# Side-chain substitutions in a minibinder against an anti-sigma factor antagonist

The target is an anti-sigma factor antagonist from Alphaproteobacteria.

Target sequence: MQIGESNHGTILIVTVAGRLDSTTSPEFEKHILGRIEAGQTDILVDFAALDFISSAGLRVMLMAAKRVKAAKGRMALCGLNDNIAKVFEISGFLSIFTVYPDQQAALAATA

Starting binder sequence: SDEEEMIILKLMVKLFKAFLGGDPEEFKRVMRYFLKRIRRPASRKPSYYYRFYYQLVKDILEEYEEEEEEEEAEEKEKNQ

Folding the sequences together gives this model.
């Protein structure tokens, strides 16, 4: 699992590659929650290189969303492939997250 | 079954929205209802998705209760 970062204005773009499962999610959790606590509360998570997500990964996404909302920030997702999108659909996460096709669409909507 | 999965999905969405809304009493109320509902599933062998959702909700509940205890302790210290 690889985590990347970049900024677009005030938006922190976090890229995740590989798998978010019970063994890899603690690293991702520490990373993203740490950035939110440091004040980076406009976040776009790009899952274009993500191949798998488990309940552990979904928990981290929900905790991050709660922290961002408490900080009055914004969180959006992009780049869900068909398999990941199906996991989000059956877990109910598509009803609670703002999802865009890719970074370009997400950044255009938030400009 | 399809009916069980639909009921669980509706409850999960309701639980997540209450969790994100930040109302601790609403979250606790919905969570108690959710746990009663899924503790005794209608089928003899719950689906893979049932166990997946149950573990997710249980983990969120445990983390939520830990945060609530910490916030209450901090508030008492500030008020002293």
């Amino acid at each position: 699992m690889q985590i990347g970062e970049s900024n677009h204005g005030t938006i922190l773009i976090v890229t995740v590659a590989g798998r978010l499962d019970s063994t890899t999610s603690p690293e991702f959790e520490k990373h993203i929650l740490g950035r939110i606590e440091a004040g980076q509360t406009d976040i776009l998570v790009d899952f274009a290189a993500l191949d798998f997500i488990s309940s552990a990964g979904l928990r981290v996404m929900l905790m991050a969303a709660k922290r961002v909302k408490a900080a009055k920030g914004r969180m959006a997702l992009c780049g869900l492939n068909d398999n990941i999108a199906k996991v989000f659909e059956i877990s109910g996460f598509l009803s609670i997250f703002t999802v865009y096709p890719d970074q370009q669409a997400a950044l255009a909507a938030t400009a | 079954s399809d009916e069980e999965e639909m009921i669980i999905l509706k409850l999960m969405v309701k639980l997540f929205k209450a969790f994100l809304g930040g109302d601790p009493e609403e979250f606790k109320r919905v969570m108690r209802y959710f746990l009663k509902r899924i503790r005794r599933p209608a089928s003899r062998k719950p689906s893979y998705y049932y166990r997946f959702y149950y573990q997710l909700v249980k983990d969120i509940l445990e983390e939520y209760e830990e945060e609530e205890e910490e916030e209450e302790a901090e508030e008492k210290e500030k008020n002293q």

All structures and effects on binding described here are computed predictions, not measurements.

## Step 1: Phe20, Thr56 and Ile67

The starting binder, our first parent, has no reliable pose on the target, so its contacts are unknown. It receives phenylalanine in place of Leu20 in helix 1, and threonine in place of Leu56 and isoleucine in place of Glu67 in helix 3. The variant is predicted to bind more loosely. It also lacks a dependable pose and is discarded.

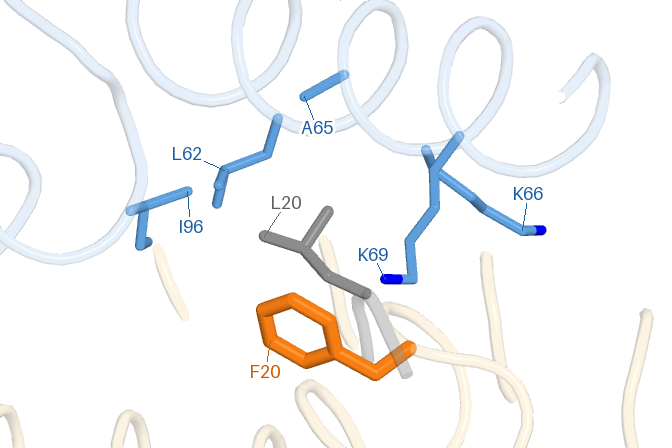
Phenylalanine in place of Leu20 near target Leu62, Ala65 and Lys66, with the old side chain gray, the new one orange and target residues blue. Throughout, dashed lines are the polar contacts of just the one model drawn; the text follows the consensus of the predictions, so the two can differ.

## Step 2: Glu19, Thr53 and Lys63

The binder takes glutamate in place of Phe19 in helix 1, with threonine in place of Tyr53 and lysine in place of Glu63 in helix 3. Predicted affinity stands below the parent's. No trustworthy structure explains why, and the parent stays.

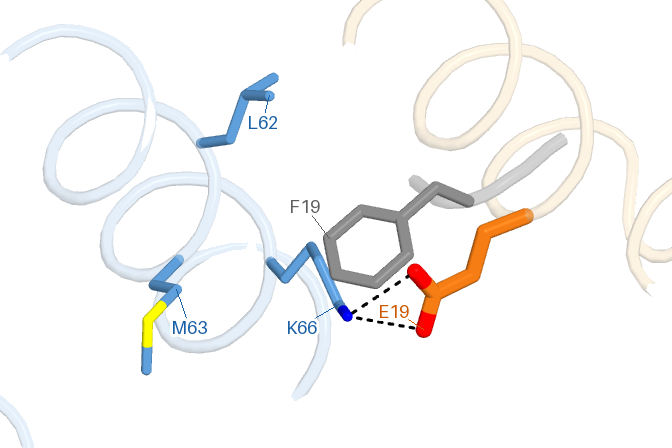
Glutamate in place of Phe19, with target Leu62, Met63 and Lys66.

## Step 3: Lys9, Arg49 and Gln60

Helix 1 receives lysine in place of Leu9, and helix 3 arginine in place of Tyr49 and glutamine in place of Ile60. With these introduced, the predicted verdict is essentially no change. The pose remains uncertain, so this says little about what the positions tolerate. None is kept.

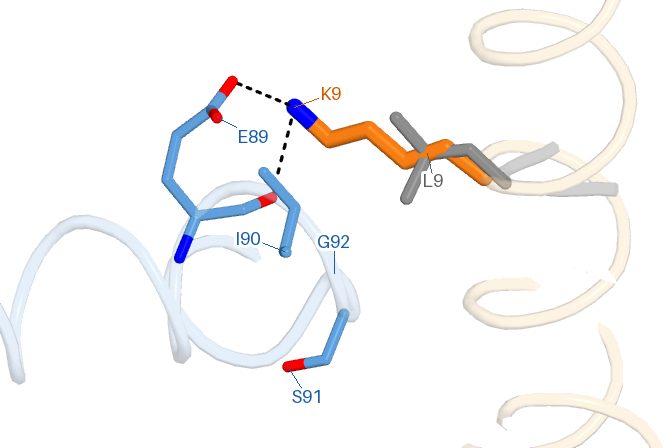
Lysine in place of Leu9, with target Glu89, Ile90, Ser91 and Gly92.

## Step 4: Tyr16, Arg17 and Val60

The substitutions are tyrosine in place of Phe16 and arginine in place of Lys17 in helix 1, and valine in place of Ile60. Together they seem to diminish predicted affinity. Again no clear pose offers a reason, and all are dropped.

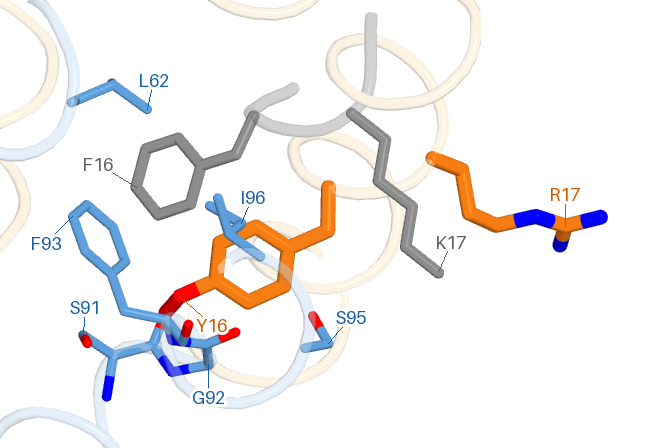
Tyrosine in place of Phe16 and arginine in place of Lys17, with target Leu62, Phe93, Ser95 and Ile96.

## Step 5: Leu12, Tyr19 and Asp39

Helix 1 takes leucine in place of Met12 and tyrosine in place of Phe19, and a loop takes aspartate in place of Arg39. The variant is predicted to bind more tightly and becomes the parent.

A credible pose now appears. Leu12 rests against target Ser91, and Tyr19 against target Leu62 and Lys66, while Asp39 makes no consistent contact. Tyrosine plausibly suits this site because its ring can cover nonpolar carbon while its hydroxyl tolerates water, but the three contributions cannot be separated.

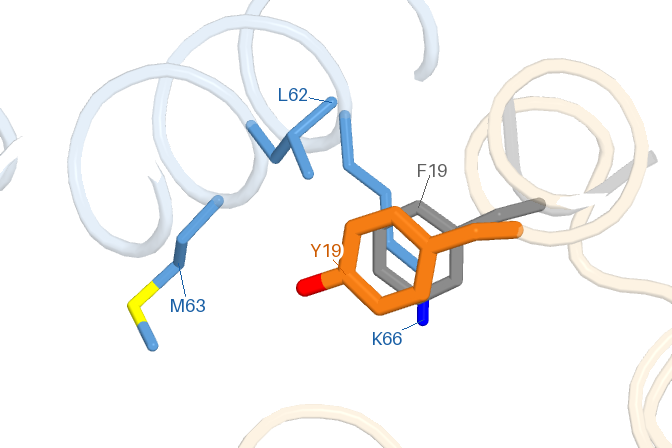
Tyrosine in place of Phe19, with target Leu62, Met63 and Lys66.

## Step 6: Ile13, Ser16 and Asn80

Here the binder has isoleucine in place of Val13, serine in place of Phe16 and asparagine in place of Gln80. Val13 lies against target Gly92 and Ser95, Phe16 covers target Leu62, Phe93 and Ile96, and the terminal Gln80 has no lasting contact.

Predicted affinity stands far below the parent's, and the pose becomes unreliable. Crowding at position 13, lost packing at 16, or both could be responsible. The parent stays.

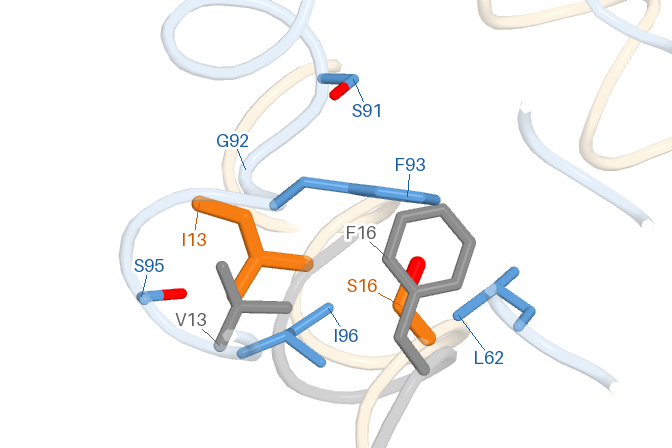
Serine in place of Phe16 and isoleucine in place of Val13, with target Leu62, Gly92, Phe93 and Ile96.

## Step 7: Met9 and Glu56

This step puts methionine in place of Leu9, which grazes target residues 89 to 92, and glutamate in place of Leu56, which meets target Ser55, Leu58 and Arg59. The predicted verdict is impaired binding, and the pair is dropped. No dependable pose remains, though burying a charge beside target Leu58 is a plausible cost.

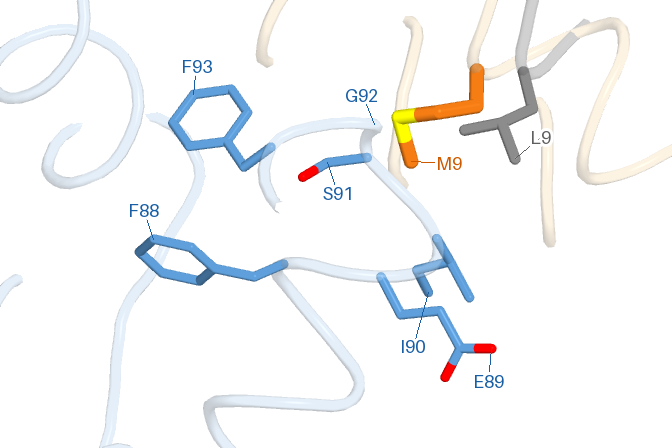
Methionine in place of Leu9, overlaid on the parent's pose, with target Phe88 through Phe93.

## Step 8: Arg17 and Asp63

The binder receives arginine in place of Lys17, which brushes target Ser95 and Ile96, and aspartate in place of Glu63, which forms a salt bridge with target Arg59. The pair seems to enhance predicted affinity and is carried forward.

Arg17 hydrogen-bonds to the backbone of target Ser95 and lies against Ile96. Asp63 keeps the salt bridge and adds packing on target Arg59. Arginine's broad, donor-rich tip may reach the backbone more readily than lysine's, although either substitution could supply the gain.

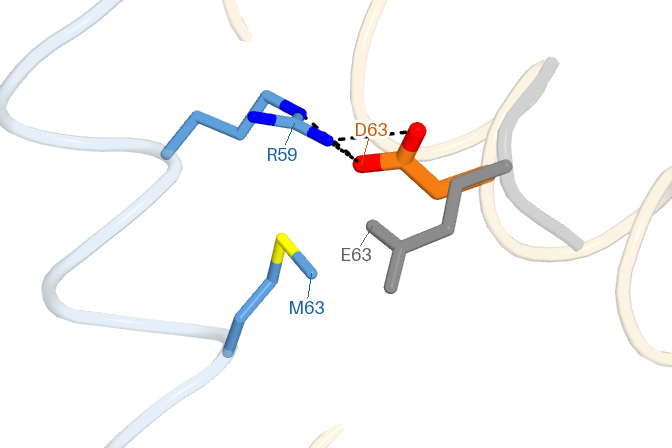
Aspartate in place of Glu63, with target Arg59 and Met63.

## Step 9: His16, Lys20 and Gln67

The substitutions are histidine in place of Phe16, lysine in place of Leu20 and glutamine in place of Glu67. Phe16 still covers target Leu62, Phe93 and Ile96, Leu20 meets target Ala65 and Lys66, and Glu67 pairs with that lysine.

The variant is predicted to bind far more loosely, with no reliable pose, and is discarded. Adding positive charge beside target Lys66 while removing its acidic partner may contribute.

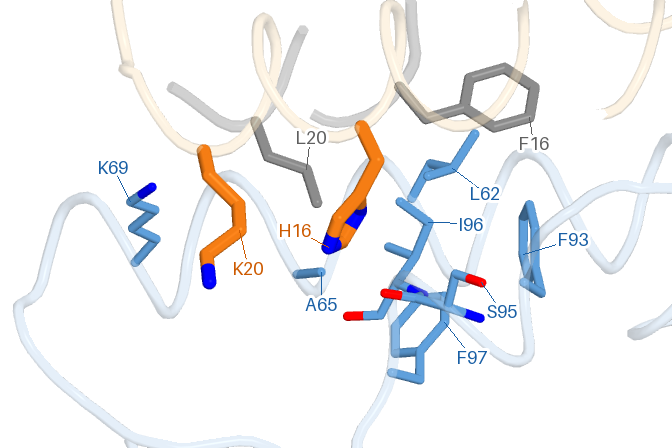
Histidine in place of Phe16 and lysine in place of Leu20, overlaid on the parent's pose, with target Leu62, Ala65, Phe93 and Ile96.

## Step 10: Gly16, Asn55 and Leu60

The binder takes glycine in place of Phe16, asparagine in place of Gln55 and leucine in place of Ile60. Phe16 occupies its nonpolar patch, Gln55 skims target Ser55, and Ile60 contacts target Arg59 and Leu62.

Predicted affinity stands far below the parent's, the pose is uncertain, and the parent stays. Glycine offers no side chain and tends to destabilize helices, but its role is not isolated.

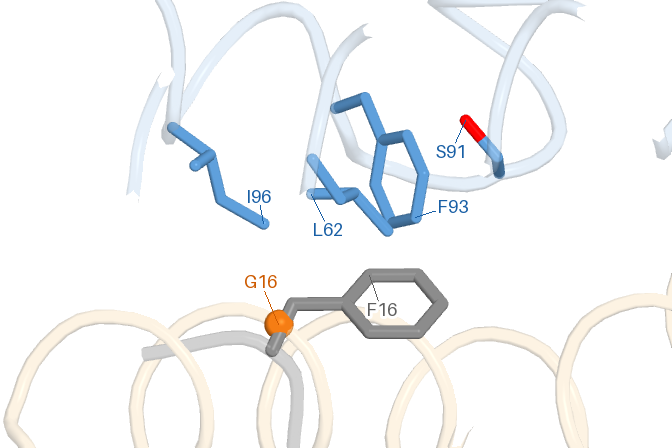
Glycine in place of Phe16, with target Leu62, Ser91, Phe93 and Ile96.

## Step 11: Phe20 and Gln56

This step tries phenylalanine in place of Leu20, which rests on target Ala65 and Lys66, and glutamine in place of Leu56, which here touches target Leu58, Arg59 and Phe93. The predicted verdict is severe impairment, and both are dropped. Without a credible pose we can only suggest that the ring is too bulky or the amide too polar.

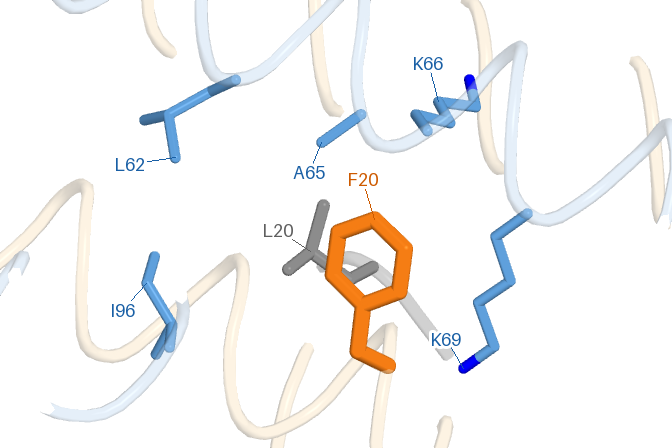
Phenylalanine in place of Leu20, with target Leu62, Ala65, Lys66, Lys69 and Ile96.

## Step 12: Asn21 and Ala63

Helix 1 receives asparagine in place of Gly21, which just reaches target Lys69, and helix 3 alanine in place of Asp63, the partner of target Arg59. The pair seems to enhance predicted affinity and joins the parent.

Asn21 remains peripheral. Ala63 gives up the salt bridge but sits against target Arg59 and Met63. Binder Tyr19, Leu20 and Phe52 gain contacts with target Met63, Leu62 and Ser91, respectively, while Leu12 leaves target Ser91 and Phe52 leaves target Ser54 and Ser55. A small, helix-favoring side chain may let the surfaces settle together better.

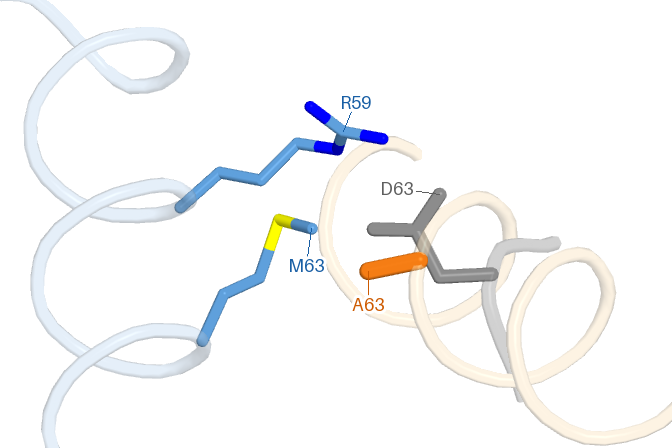
Alanine in place of Asp63, with target Arg59 and Met63.

## Step 13: Lys49 and Val56

The binder has lysine in place of Tyr49, which lies on target Ile90, and valine in place of Leu56, which now spans target Ser55, Leu58 and Ser91. The variant is predicted to bind more loosely and is set aside.

Lys49 hardly reaches target Ile90, and Val56 retains only target Ser55, which binder Gln55 now also contacts. Reduced nonpolar packing at both positions is the likely cause.

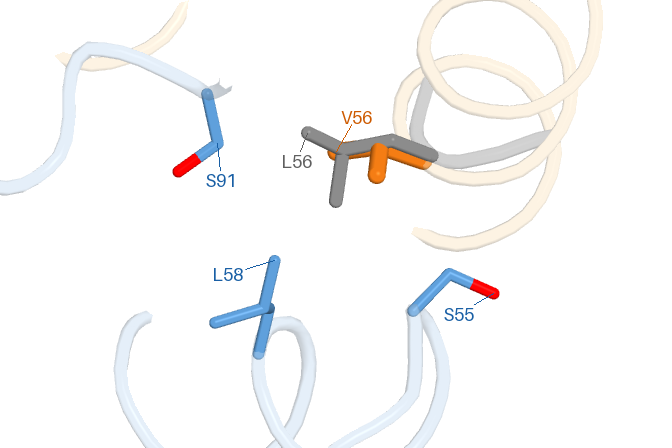
Valine in place of Leu56, with target Ser55, Leu58 and Ser91.

## Step 14: Asn9 and Gln67

The substitutions are asparagine in place of Leu9, lightly touching target residues 89 to 92, and glutamine in place of Glu67, now salt-bridged to target Lys66 and Arg67. Predicted affinity stands below that of the parent, which stays.

Asn9 hydrogen-bonds to the backbone of target Glu89, Gln67 hydrogen-bonds to target Lys66, and Leu12 regains target Ser91. These contacts apparently fail to repay the loss of two salt bridges and a nonpolar side chain.

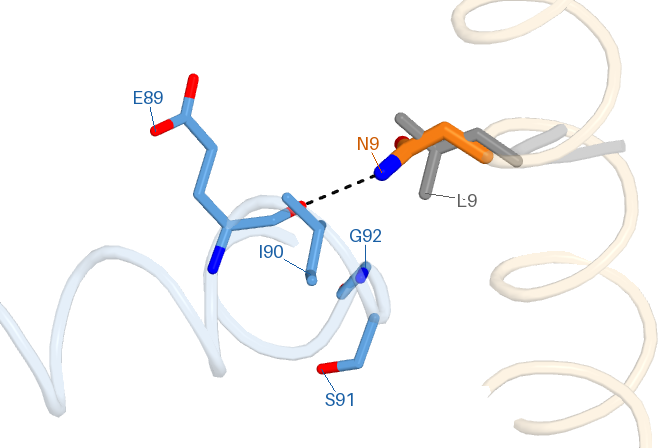
Asparagine in place of Leu9, with target Glu89, Ile90, Ser91 and Gly92.

## Step 15: Ser16, His59 and Asp67

The binder takes serine in place of Phe16, histidine in place of Asp59 and aspartate in place of Glu67. Phe16 covers target Leu62, Phe93 and Ile96. Asp59 hydrogen-bonds to target Ser55 and meets target Arg59 through packing and a backbone hydrogen bond. Glu67 bridges target Lys66 and Arg67. The predicted verdict is improvement, and all three are kept.

His59 preserves the hydrogen bonds and extends its packing to target Ser55 and Ala56, while Asp67 retains both salt bridges. Ser16 loses target Phe93 but keeps Leu62 and Ile96. Leu12 regains target Ser91, whereas Val13 leaves target Ser95, and Ile60 and Ala63 leave target Arg59.

The histidine ring may compensate for the lost packing. Serine also appeared in step 6, so its effect seems to depend on the surrounding sequence.

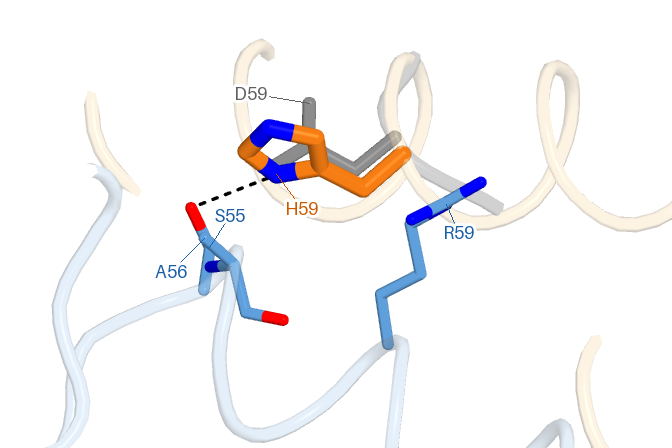
Histidine in place of Asp59, with target Ser55, Ala56 and Arg59.

## Step 16: Gln16 and Asp71

This step puts glutamine in place of Ser16, beside target Leu62 and Ile96, and aspartate in place of Glu71, which has no stable contact. The pair seems to diminish predicted affinity sharply and is discarded. No reliable pose remains, but a long polar side chain may fit this nonpolar patch poorly.

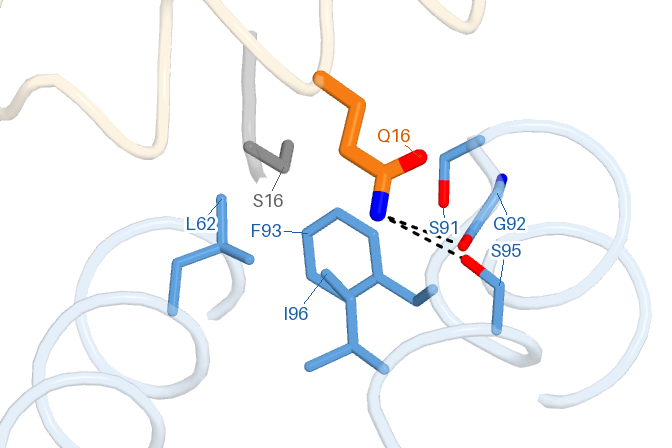
Glutamine in place of Ser16, with target Leu62, Phe93 and Ile96.

## The resulting design

The best design comes from step 15 and carries the substitutions of steps 5, 8, 12 and 15. It is predicted to bind far better than the starting binder, with a confidently modelled interface.

Final binder sequence: SDEEEMIILKLLVKLSRAYLNGDPEEFKRVMRYFLKRIDRPASRKPSYYYRFYYQLVKHILEAYEEDEEEEEAEEKEKNQ

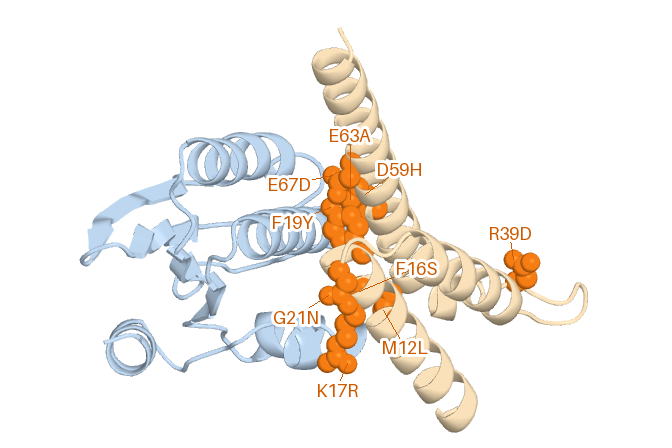
The final complex, with the target pale blue, the binder pale orange and side chains that differ from the start as orange spheres.

## What the predictions favor

The predictions favor nonpolar packing from two binder helices. In helix 1, Leu9, Leu12 and Val13 cover target Ser91 and Gly92, while Tyr19 and Leu20 gather around target Leu62 and Lys66. In helix 3, Phe52 and Leu56 share target Leu58 and Ser91, Ile60 meets target Leu62, and a small Ala63 fits against target Met63. Position 16 accommodates phenylalanine or, in the final setting, serine.

Polar groups complete the interface. Binder Arg17 and Tyr53 hydrogen-bond to the target backbone at Ser95 and Ile90, Tyr19 to target Arg67, and His59 to target Ser55. Acidic binder residues at 66, 67 and 70 pair with target Arg59, Lys66 and Arg67, although binder Glu66 also lies near the like-charged target Glu29.

Because substitutions were always tested in groups, the cautions are provisional. The predictions disfavor polar or shorter residues at binder position 56, phenylalanine or lysine at 20, loss of the negative charge at 67, and glycine, histidine, tyrosine or glutamine at 16.